# Antibody recognition of a DUF3077 domain-containing protein

The target is a DUF3077 domain-containing protein from Enterobacteriaceae.

Target sequence: MTRRLPPPQQEKGETDIADDVFHATITARKLEELAHVYTEAYFSDKDNGNPAMYMASAIFDYAIKVCSELKNIEEKLS

Starting antibody Fv, with heavy (HC) and light (LC) chains each numbered sequentially: VH: QVQLQQPGAELVKPGTSMKLSCKASGYTFTFDIMHWVKQRPGQGLEWIGMIAVIDDYIKYNENFKSKATLTVDKSSSTAYMQFSSLTSEDSAVYYCVRYGLSDDSTHFATYYWGQGTTLTVSS VL: DIVLTQSPASLAVSLGQRATISCRASESLSYYKGYPLHWYQQKPGQPPKLLIFRASRLESGIPVRFSGSGSRTDFTLTINPVEADDVATYYCHQSLRGRWTFGSGTKLEIK

The predicted pose of the binder on its target:
Amino acid sequence: MTRRLPPPQQEKGETDIADDVFHATITARKLEELAHVYTEAYFSDKDNGNPAMYMASAIFDYAIKVCSELKNIEEKLS
Amino acid sequence: QVQLQQPGAELVKPGTSMKLSCKASGYTFTFDIMHWVKQRPGQGLEWIGMIAVIDDYIKYNENFKSKATLTVDKSSSTAYMQFSSLTSEDSAVYYCVRYGLSDDSTHFATYYWGQGTTLTVSS
Amino acid sequence: DIVLTQSPASLAVSLGQRATISCRASESLSYYKGYPLHWYQQKPGQPPKLLIFRASRLESGIPVRFSGSGSRTDFTLTINPVEADDVATYYCHQSLRGRWTFGSGTKLEIK
């Protein structure tokens, strides 16, 4: 797939992509908050070593990572 | 803007019950966890407990189970901590604390602290 | 309860020098790829201010002269170079499985 030679940088298509990335960032931030709640609320000291706890922690860490990656993309678009 | 609004000061008599509030705004309260922390003058920080707003699930520090009751009111986006019977040992600053994203452009997660309520229990 | 042992309890450091504050946990804080150990600064009359999230991530608006390191049970907050604005009490905080404990604090002063 070849990239068309773009018109001036302020064309509507590029603005729409930046808006889409911003909204995705907000959604990913909400996911991070929910994953944090889940990892904090629903495990106890007896769950140390529990695979479900490790999966919840992994989900949280991936949510943090997605937020960071979307922020980097957002910065490149501005 | 994320805000945790707490009364600045409360003065109460020993032996009474008291309910401290923490009003949340600027985010979706329904899926939150609210933590409560005590700090006596010149002393460190003590965790009281946490409450998950969605289902009222609570974890308490064992030392506070008989002293404090945590509740939330979803309709007013307010978390509460109620004391059972106040003594001078309960005089302290009380913070509500949540995990969340700040409104600034940096947007990494942080623990957001209320400004604290200074509770004075005196006869 | 996970006990956090902070040292030293107080520290006097010359302007421009390095300050090192230690926090040791009574059990490992490992829980996937991170350590839920956080560092705060507190000045009189103010709530604690988060400096370092999950052992090593510098919080927004915090100067790069603050850094965190460590793993499992042994964690360090480093301030380099120390400036006058750093006079405060510093706390470590662990949040493993939503049951919080705090270190007893380290008072930093300029000598």

All structures and outcomes here are computed with a structural model, and although plausible, they have not been checked by experiment.

## The heavy chain against the target helix

The first step combines HC I33V and HC Y99F, and predicted binding is much weaker. In the parent, the best design so far, HC Ile33 rests against target Val37 and Ala41, while HC Tyr99 only grazes target Glu33. The swaps remove a methyl group and a hydroxyl, yet the variant cannot be placed reliably on the target. Either loss could be responsible, and neither swap is kept.

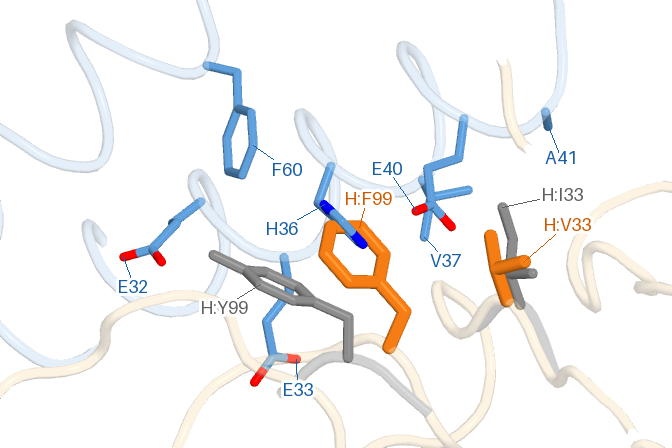
HC I33V and Y99F on the parent's pose near target Glu33, Val37 and Ala41, with old side chains gray, new ones orange and target residues blue. In every panel, a dashed line is a polar contact in that particular model; the text goes by what most predictions agree on, which may be fewer bonds.

With HC Y57R and HC Y111W, predicted affinity is essentially unchanged. HC Arg57 lies against target Ala41 and Tyr42 as the tyrosine does, and HC Trp111 reaches target His36 from a position with no steady contact before. The pose shifts: LC Tyr31 gains a hydrogen bond to target Glu40, but HC Lys59 loses its bond to the backbone of target Ala41. Gains and losses may cancel, and the parent stays.

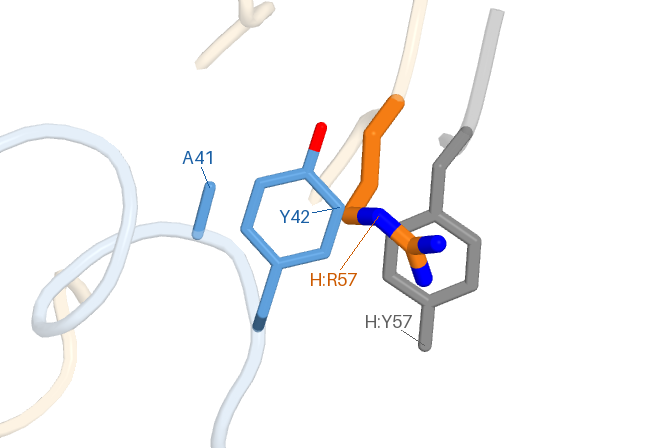
HC Y57R beside target Ala41 and Tyr42.

HC A52E together with HC Y111S is predicted to be highly damaging. HC Ala52 sits at the edge of target Tyr42, HC Tyr111 has no lasting target contact, and the variant finds no dependable binding mode. A carboxylate may be hard to fit beside the target's ring, or serine may give the antibody's own loop less support.

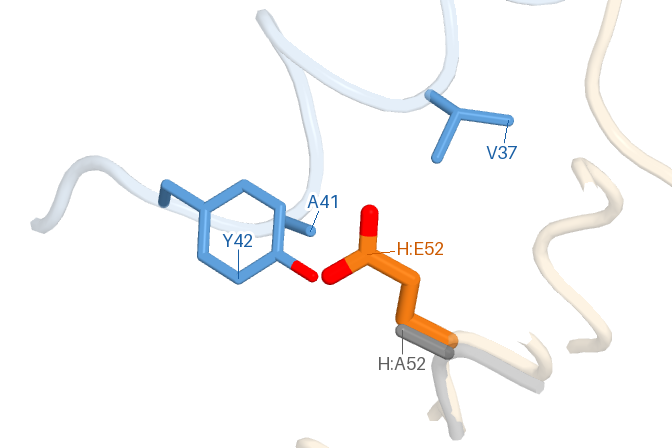
HC A52E on the parent's pose, near target Val37, Ala41 and Tyr42.

The modelled interface deteriorates with HC F31I and HC D55G. HC Phe31 makes only glancing contact with target Leu34, whereas HC Asp55 both touches and hydrogen-bonds to target Tyr42. The variant's placement is uncertain. Glycine has no side chain to make that bond, a plausible cost, though the branched isoleucine may also contribute.

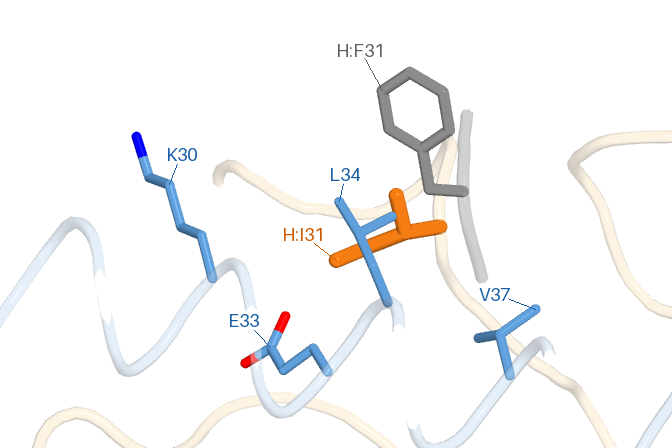
HC F31I on the parent's pose, near target Lys30, Glu33, Leu34 and Val37.

## Around Glu40, Ala41 and Asp61

Next come LC R54G and LC G98W, and predicted affinity decreases sharply. LC Arg54 has no steady partner in this parent, and LC Gly98 just brushes target Glu40. No reliable complex emerges. An indole may be too large for a place occupied by glycine, but the removal of arginine is not tested separately.

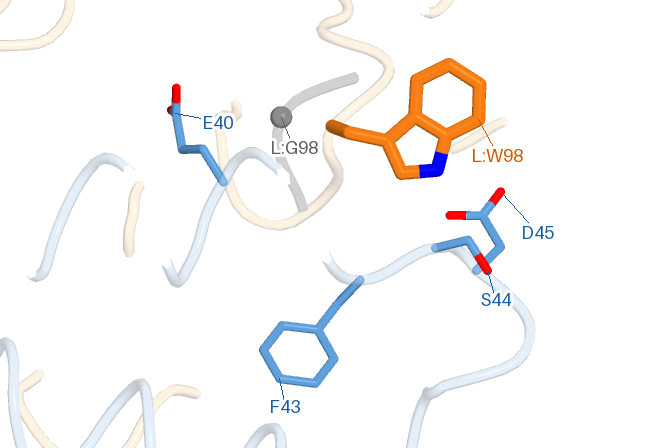
LC G98W on the parent's pose, near target Glu40, Phe43, Ser44 and Asp45.

Pairing HC I33D with HC Y57V also makes predicted binding much weaker. The original residues cover target Val37, Ala41 and Tyr42 between them, and the variant has no well-defined pose. Aspartate brings charge to a nonpolar patch, and valine has less reach than tyrosine. Both replacements tried at HC 33 are smaller than isoleucine, so filling this space may matter, although neither is tested alone.

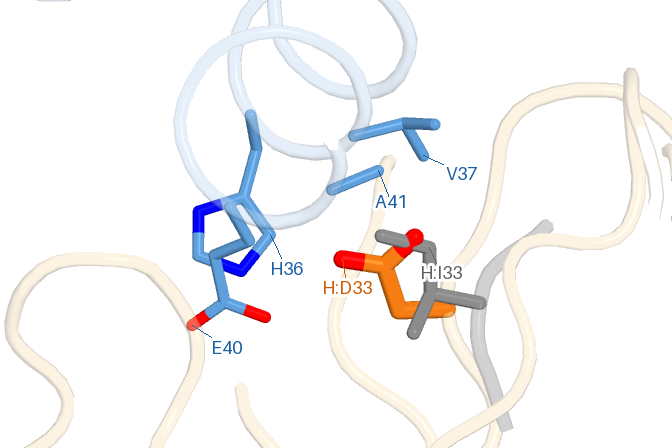
HC I33D on the parent's pose, near target His36, Val37, Glu40 and Ala41.

With HC Y57F and LC Y32K, the modelled interface improves greatly. HC Phe57 keeps the contact with target Tyr42 but not with Ala41. Where LC Tyr32 only skims target Asp61, lysine forms a salt bridge with it, hydrogen-bonds to Ser57 and lies along Phe60. Neighbouring LC Tyr31 and Lys33 now meet target Thr39 and Ile64, respectively.

Lysine suits this site because its hydrocarbon stem can cover a ring while its charged tip reaches polar partners. That probably explains much of the gain, though the swaps are not separated. Both are carried forward in the new parent.

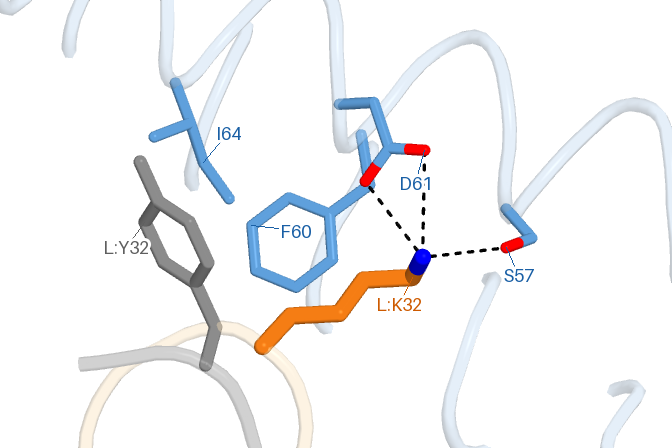
LC Y32K, with the old binder laid onto the new pose, beside target Ser57, Phe60, Asp61 and Ile64.

The following step makes LC K32Y and LC K33S, and predicted affinity falls steeply. In the parent, LC Lys32 pairs with target Asp61, while LC Lys33 pairs with Glu32 and touches Ile64, despite the like charge of target Arg29 nearby. The variant cannot be positioned with confidence. Taking both positive charges from CDR-L1 likely leaves it poorly matched to these acidic residues.

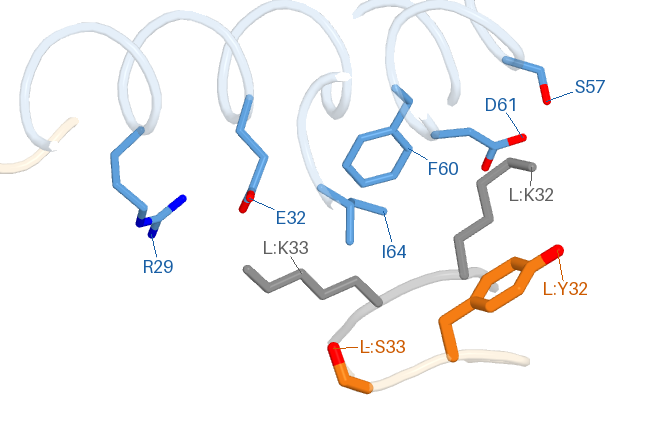
LC K32Y and K33S on the parent's pose, near target Arg29, Glu32, Phe60, Asp61 and Ile64.

## The light-chain loops beside Glu40

LC S95Y and LC L96F are predicted to be very damaging together. Both original residues lie at the fringe of target Glu40. LC Phe96 remains there, while LC Tyr95 contacts target His36, Val37 and Glu40 and hydrogen-bonds to His36. However, HC Ile54 leaves target Tyr38, HC Lys59 loses its bond to the Glu40 backbone, and HC Tyr99 loses its bond to Glu33. The added bulk seems to gain contacts at the expense of more useful ones.

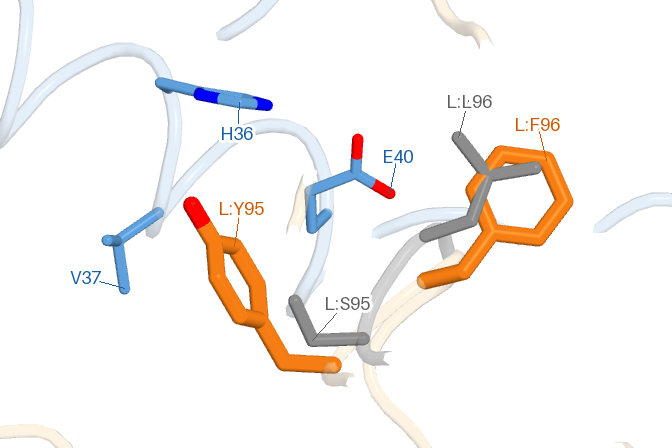
LC S95Y and L96F beside target His36, Val37 and Glu40.

For LC Y31W with LC S95L, the modelled interface deteriorates badly. LC Tyr31 normally leans on target Thr39, and LC Ser95 hardly reaches Glu40. Both swaps enlarge the side chain, and no trustworthy pose remains. As with tyrosine at LC 95, crowding is a possible cause, although the tryptophan could be equally responsible.

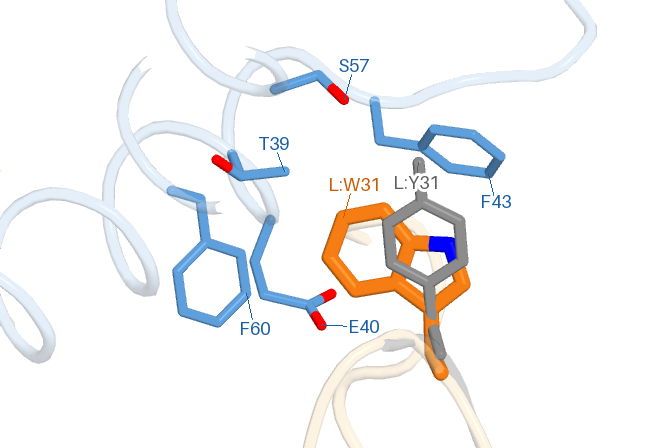
LC Y31W near target Thr39, Glu40, Phe43 and Phe60.

Predicted binding is far weaker with LC P36F and LC L96W. Both new rings press against target Glu40, which the proline and leucine only graze, and HC Tyr99 gains a hydrogen bond to it. Meanwhile HC Phe31, Ile33 and Ile54 all lose their hold on target Tyr38. Extra aromatic surface against a carboxylate appears to be a poor exchange for that cluster.

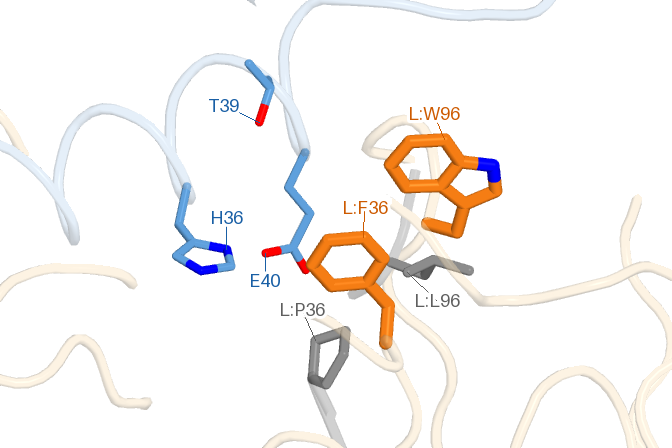
LC P36F and L96W beside target His36, Thr39 and Glu40.

## Polar contacts across both chains

When HC D55E accompanies LC K32V, predicted affinity decreases greatly. HC Glu55 preserves the aspartate's contact and hydrogen bond with target Tyr42. LC Val32 still touches target Phe60 but gives up the lysine's bonds to Ser57 and Asp61. The pose shifts, and HC Tyr99 comes away from target Glu33. The lost lysine is the likelier cause, suggesting that nonpolar contact alone is insufficient here.

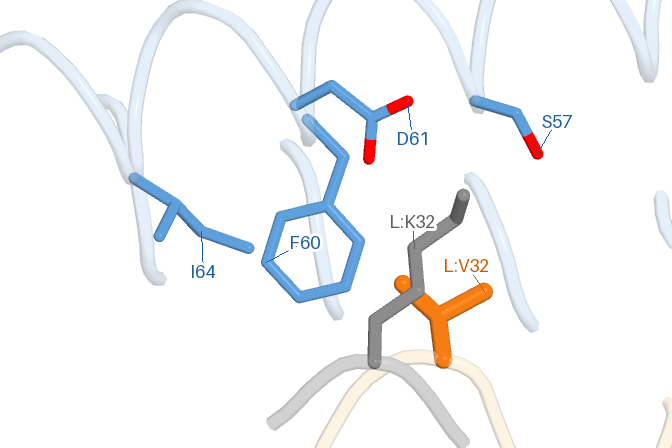
LC K32V beside target Ser57, Phe60, Asp61 and Ile64.

The combination of LC R54H and LC G98L is predicted to be severely damaging. In the current parent, LC Arg54 forms a salt bridge with target Glu33 and a hydrogen bond with His36, while LC Gly98 bonds to target Glu40 backbone to backbone. The variant has no convincing placement. Histidine is shorter than arginine and mostly uncharged, and leucine may obstruct the close approach that glycine allows.

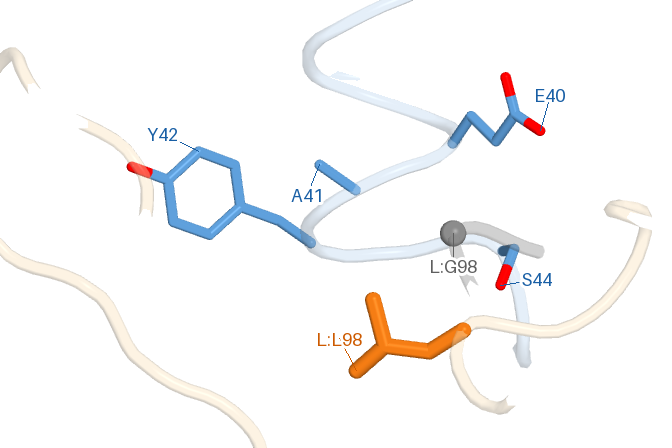
LC G98L near target Glu40, Ala41, Tyr42 and Ser44.

HC I54V with LC G98D gives weaker predicted binding. HC Val54 retains the isoleucine's contact with target Tyr38. LC Asp98 hydrogen-bonds to target Ser44, but the backbone bond to Glu40 disappears, and HC Met50 loses contact with target Ala41. Tryptophan, leucine and aspartate at LC 98 all occur in poorer variants, consistent with a preference for glycine, though each comes with a second swap.

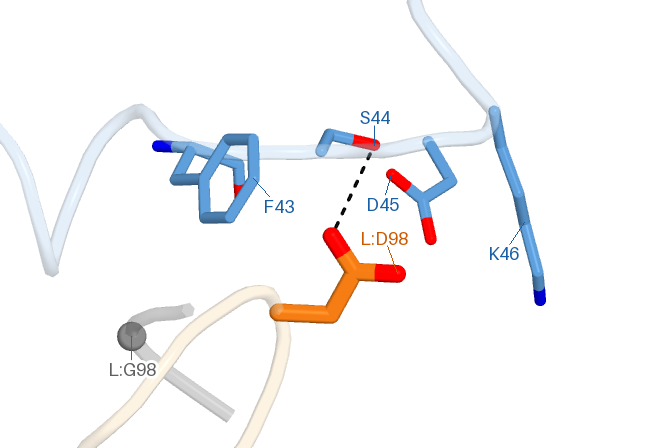
LC G98D, with the old binder laid onto the new pose, near target Phe43, Ser44, Asp45 and Lys46.

With HC F31L and LC R97K, predicted affinity increases. HC Leu31 keeps the backbone hydrogen bond to target Tyr38 and adds nonpolar contact with Leu34. LC Lys97 stays against target Phe43 and forms a salt bridge with Asp45, which arginine makes in the starting design but not in this parent. HC Tyr99 moves its hydrogen bond from target Glu33 to Glu40, HC Leu101 meets Glu33, and HC Ile33 leaves Val37. Either swap could supply the gain, and both enter the parent.

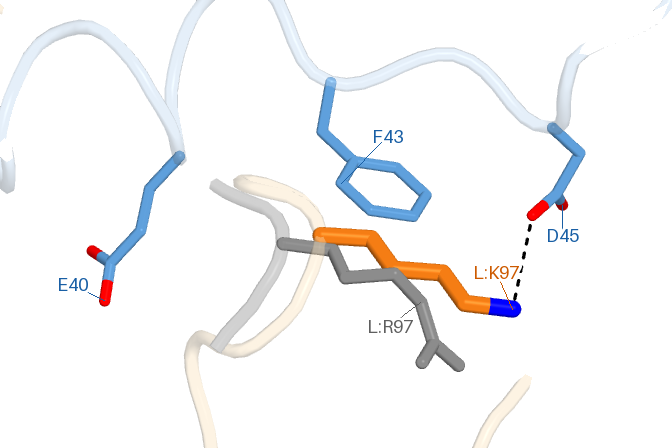
LC R97K beside target Glu40, Phe43 and Asp45.

After HC K59Y and LC K32R, the modelled interface deteriorates markedly. HC Lys59 donates hydrogen bonds to the backbone of target Glu40, Ala41 and Phe43, where the helix ends, an arrangement tyrosine is unlikely to reproduce. Arginine keeps the charge of LC Lys32 but presents a broader tip to target Ser57 and Asp61. With no reliable pose, the two effects cannot be separated, and the parent stands.

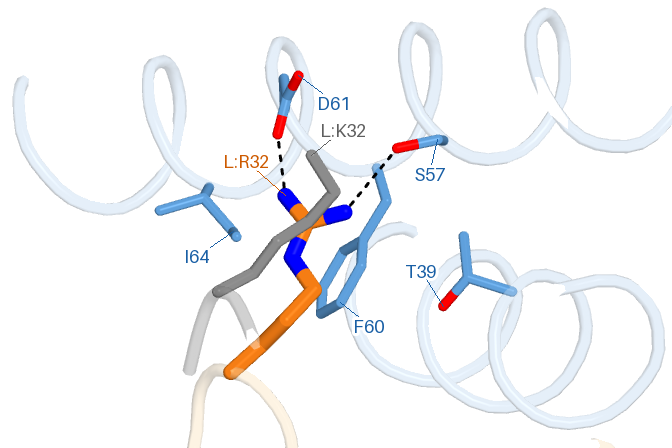
LC K32R near target Thr39, Ser57, Phe60, Asp61 and Ile64.

## What the target wants from a binder

The best design carries HC F31L, HC Y57F, LC Y32K and LC R97K. Its predicted binding is much stronger than that of the starting antibody, and its modelled interface is moderately confident.

Final sequence: VH: QVQLQQPGAELVKPGTSMKLSCKASGYTFTLDIMHWVKQRPGQGLEWIGMIAVIDDFIKYNENFKSKATLTVDKSSSTAYMQFSSLTSEDSAVYYCVRYGLSDDSTHFATYYWGQGTTLTVSS VL: DIVLTQSPASLAVSLGQRATISCRASESLSYKKGYPLHWYQQKPGQPPKLLIFRASRLESGIPVRFSGSGSRTDFTLTINPVEADDVATYYCHQSLKGRWTFGSGTKLEIK

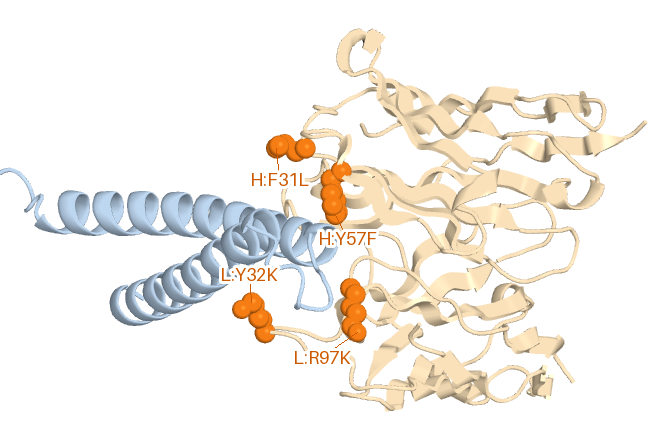
The whole final complex, with the target pale blue, the binder pale orange and side chains that differ from the start as orange spheres.

The predictions favor nonpolar cover for target Leu34, Tyr38, Ala41 and Tyr42, supplied by HC Leu31, Ile33, Met50, Ile54 and Phe57, with HC Asp55 hydrogen-bonding to Tyr42. In CDR-H3, Tyr99 meets target Val37 and Glu40, while Leu101, His107, Phe108 and Ala109 cover the patch formed by target Arg29, Lys30 and Glu33.

They also favor long, positive side chains opposite the target's acids: LC Lys32 at Asp61, LC Lys33 at Glu32, LC Arg54 at Glu33 and LC Lys97 at Asp45. The target backbone around Glu40 is best served in these models by lysine at HC 59 and glycine at LC 98.

Because every step pairs two swaps, these preferences are inferences. On that evidence, the changes to avoid are removing those positive charges, shrinking or charging HC 33, and adding bulk at LC 36, 95, 96 or 98, where new contacts can come at the cost of the heavy chain's hold on the helix.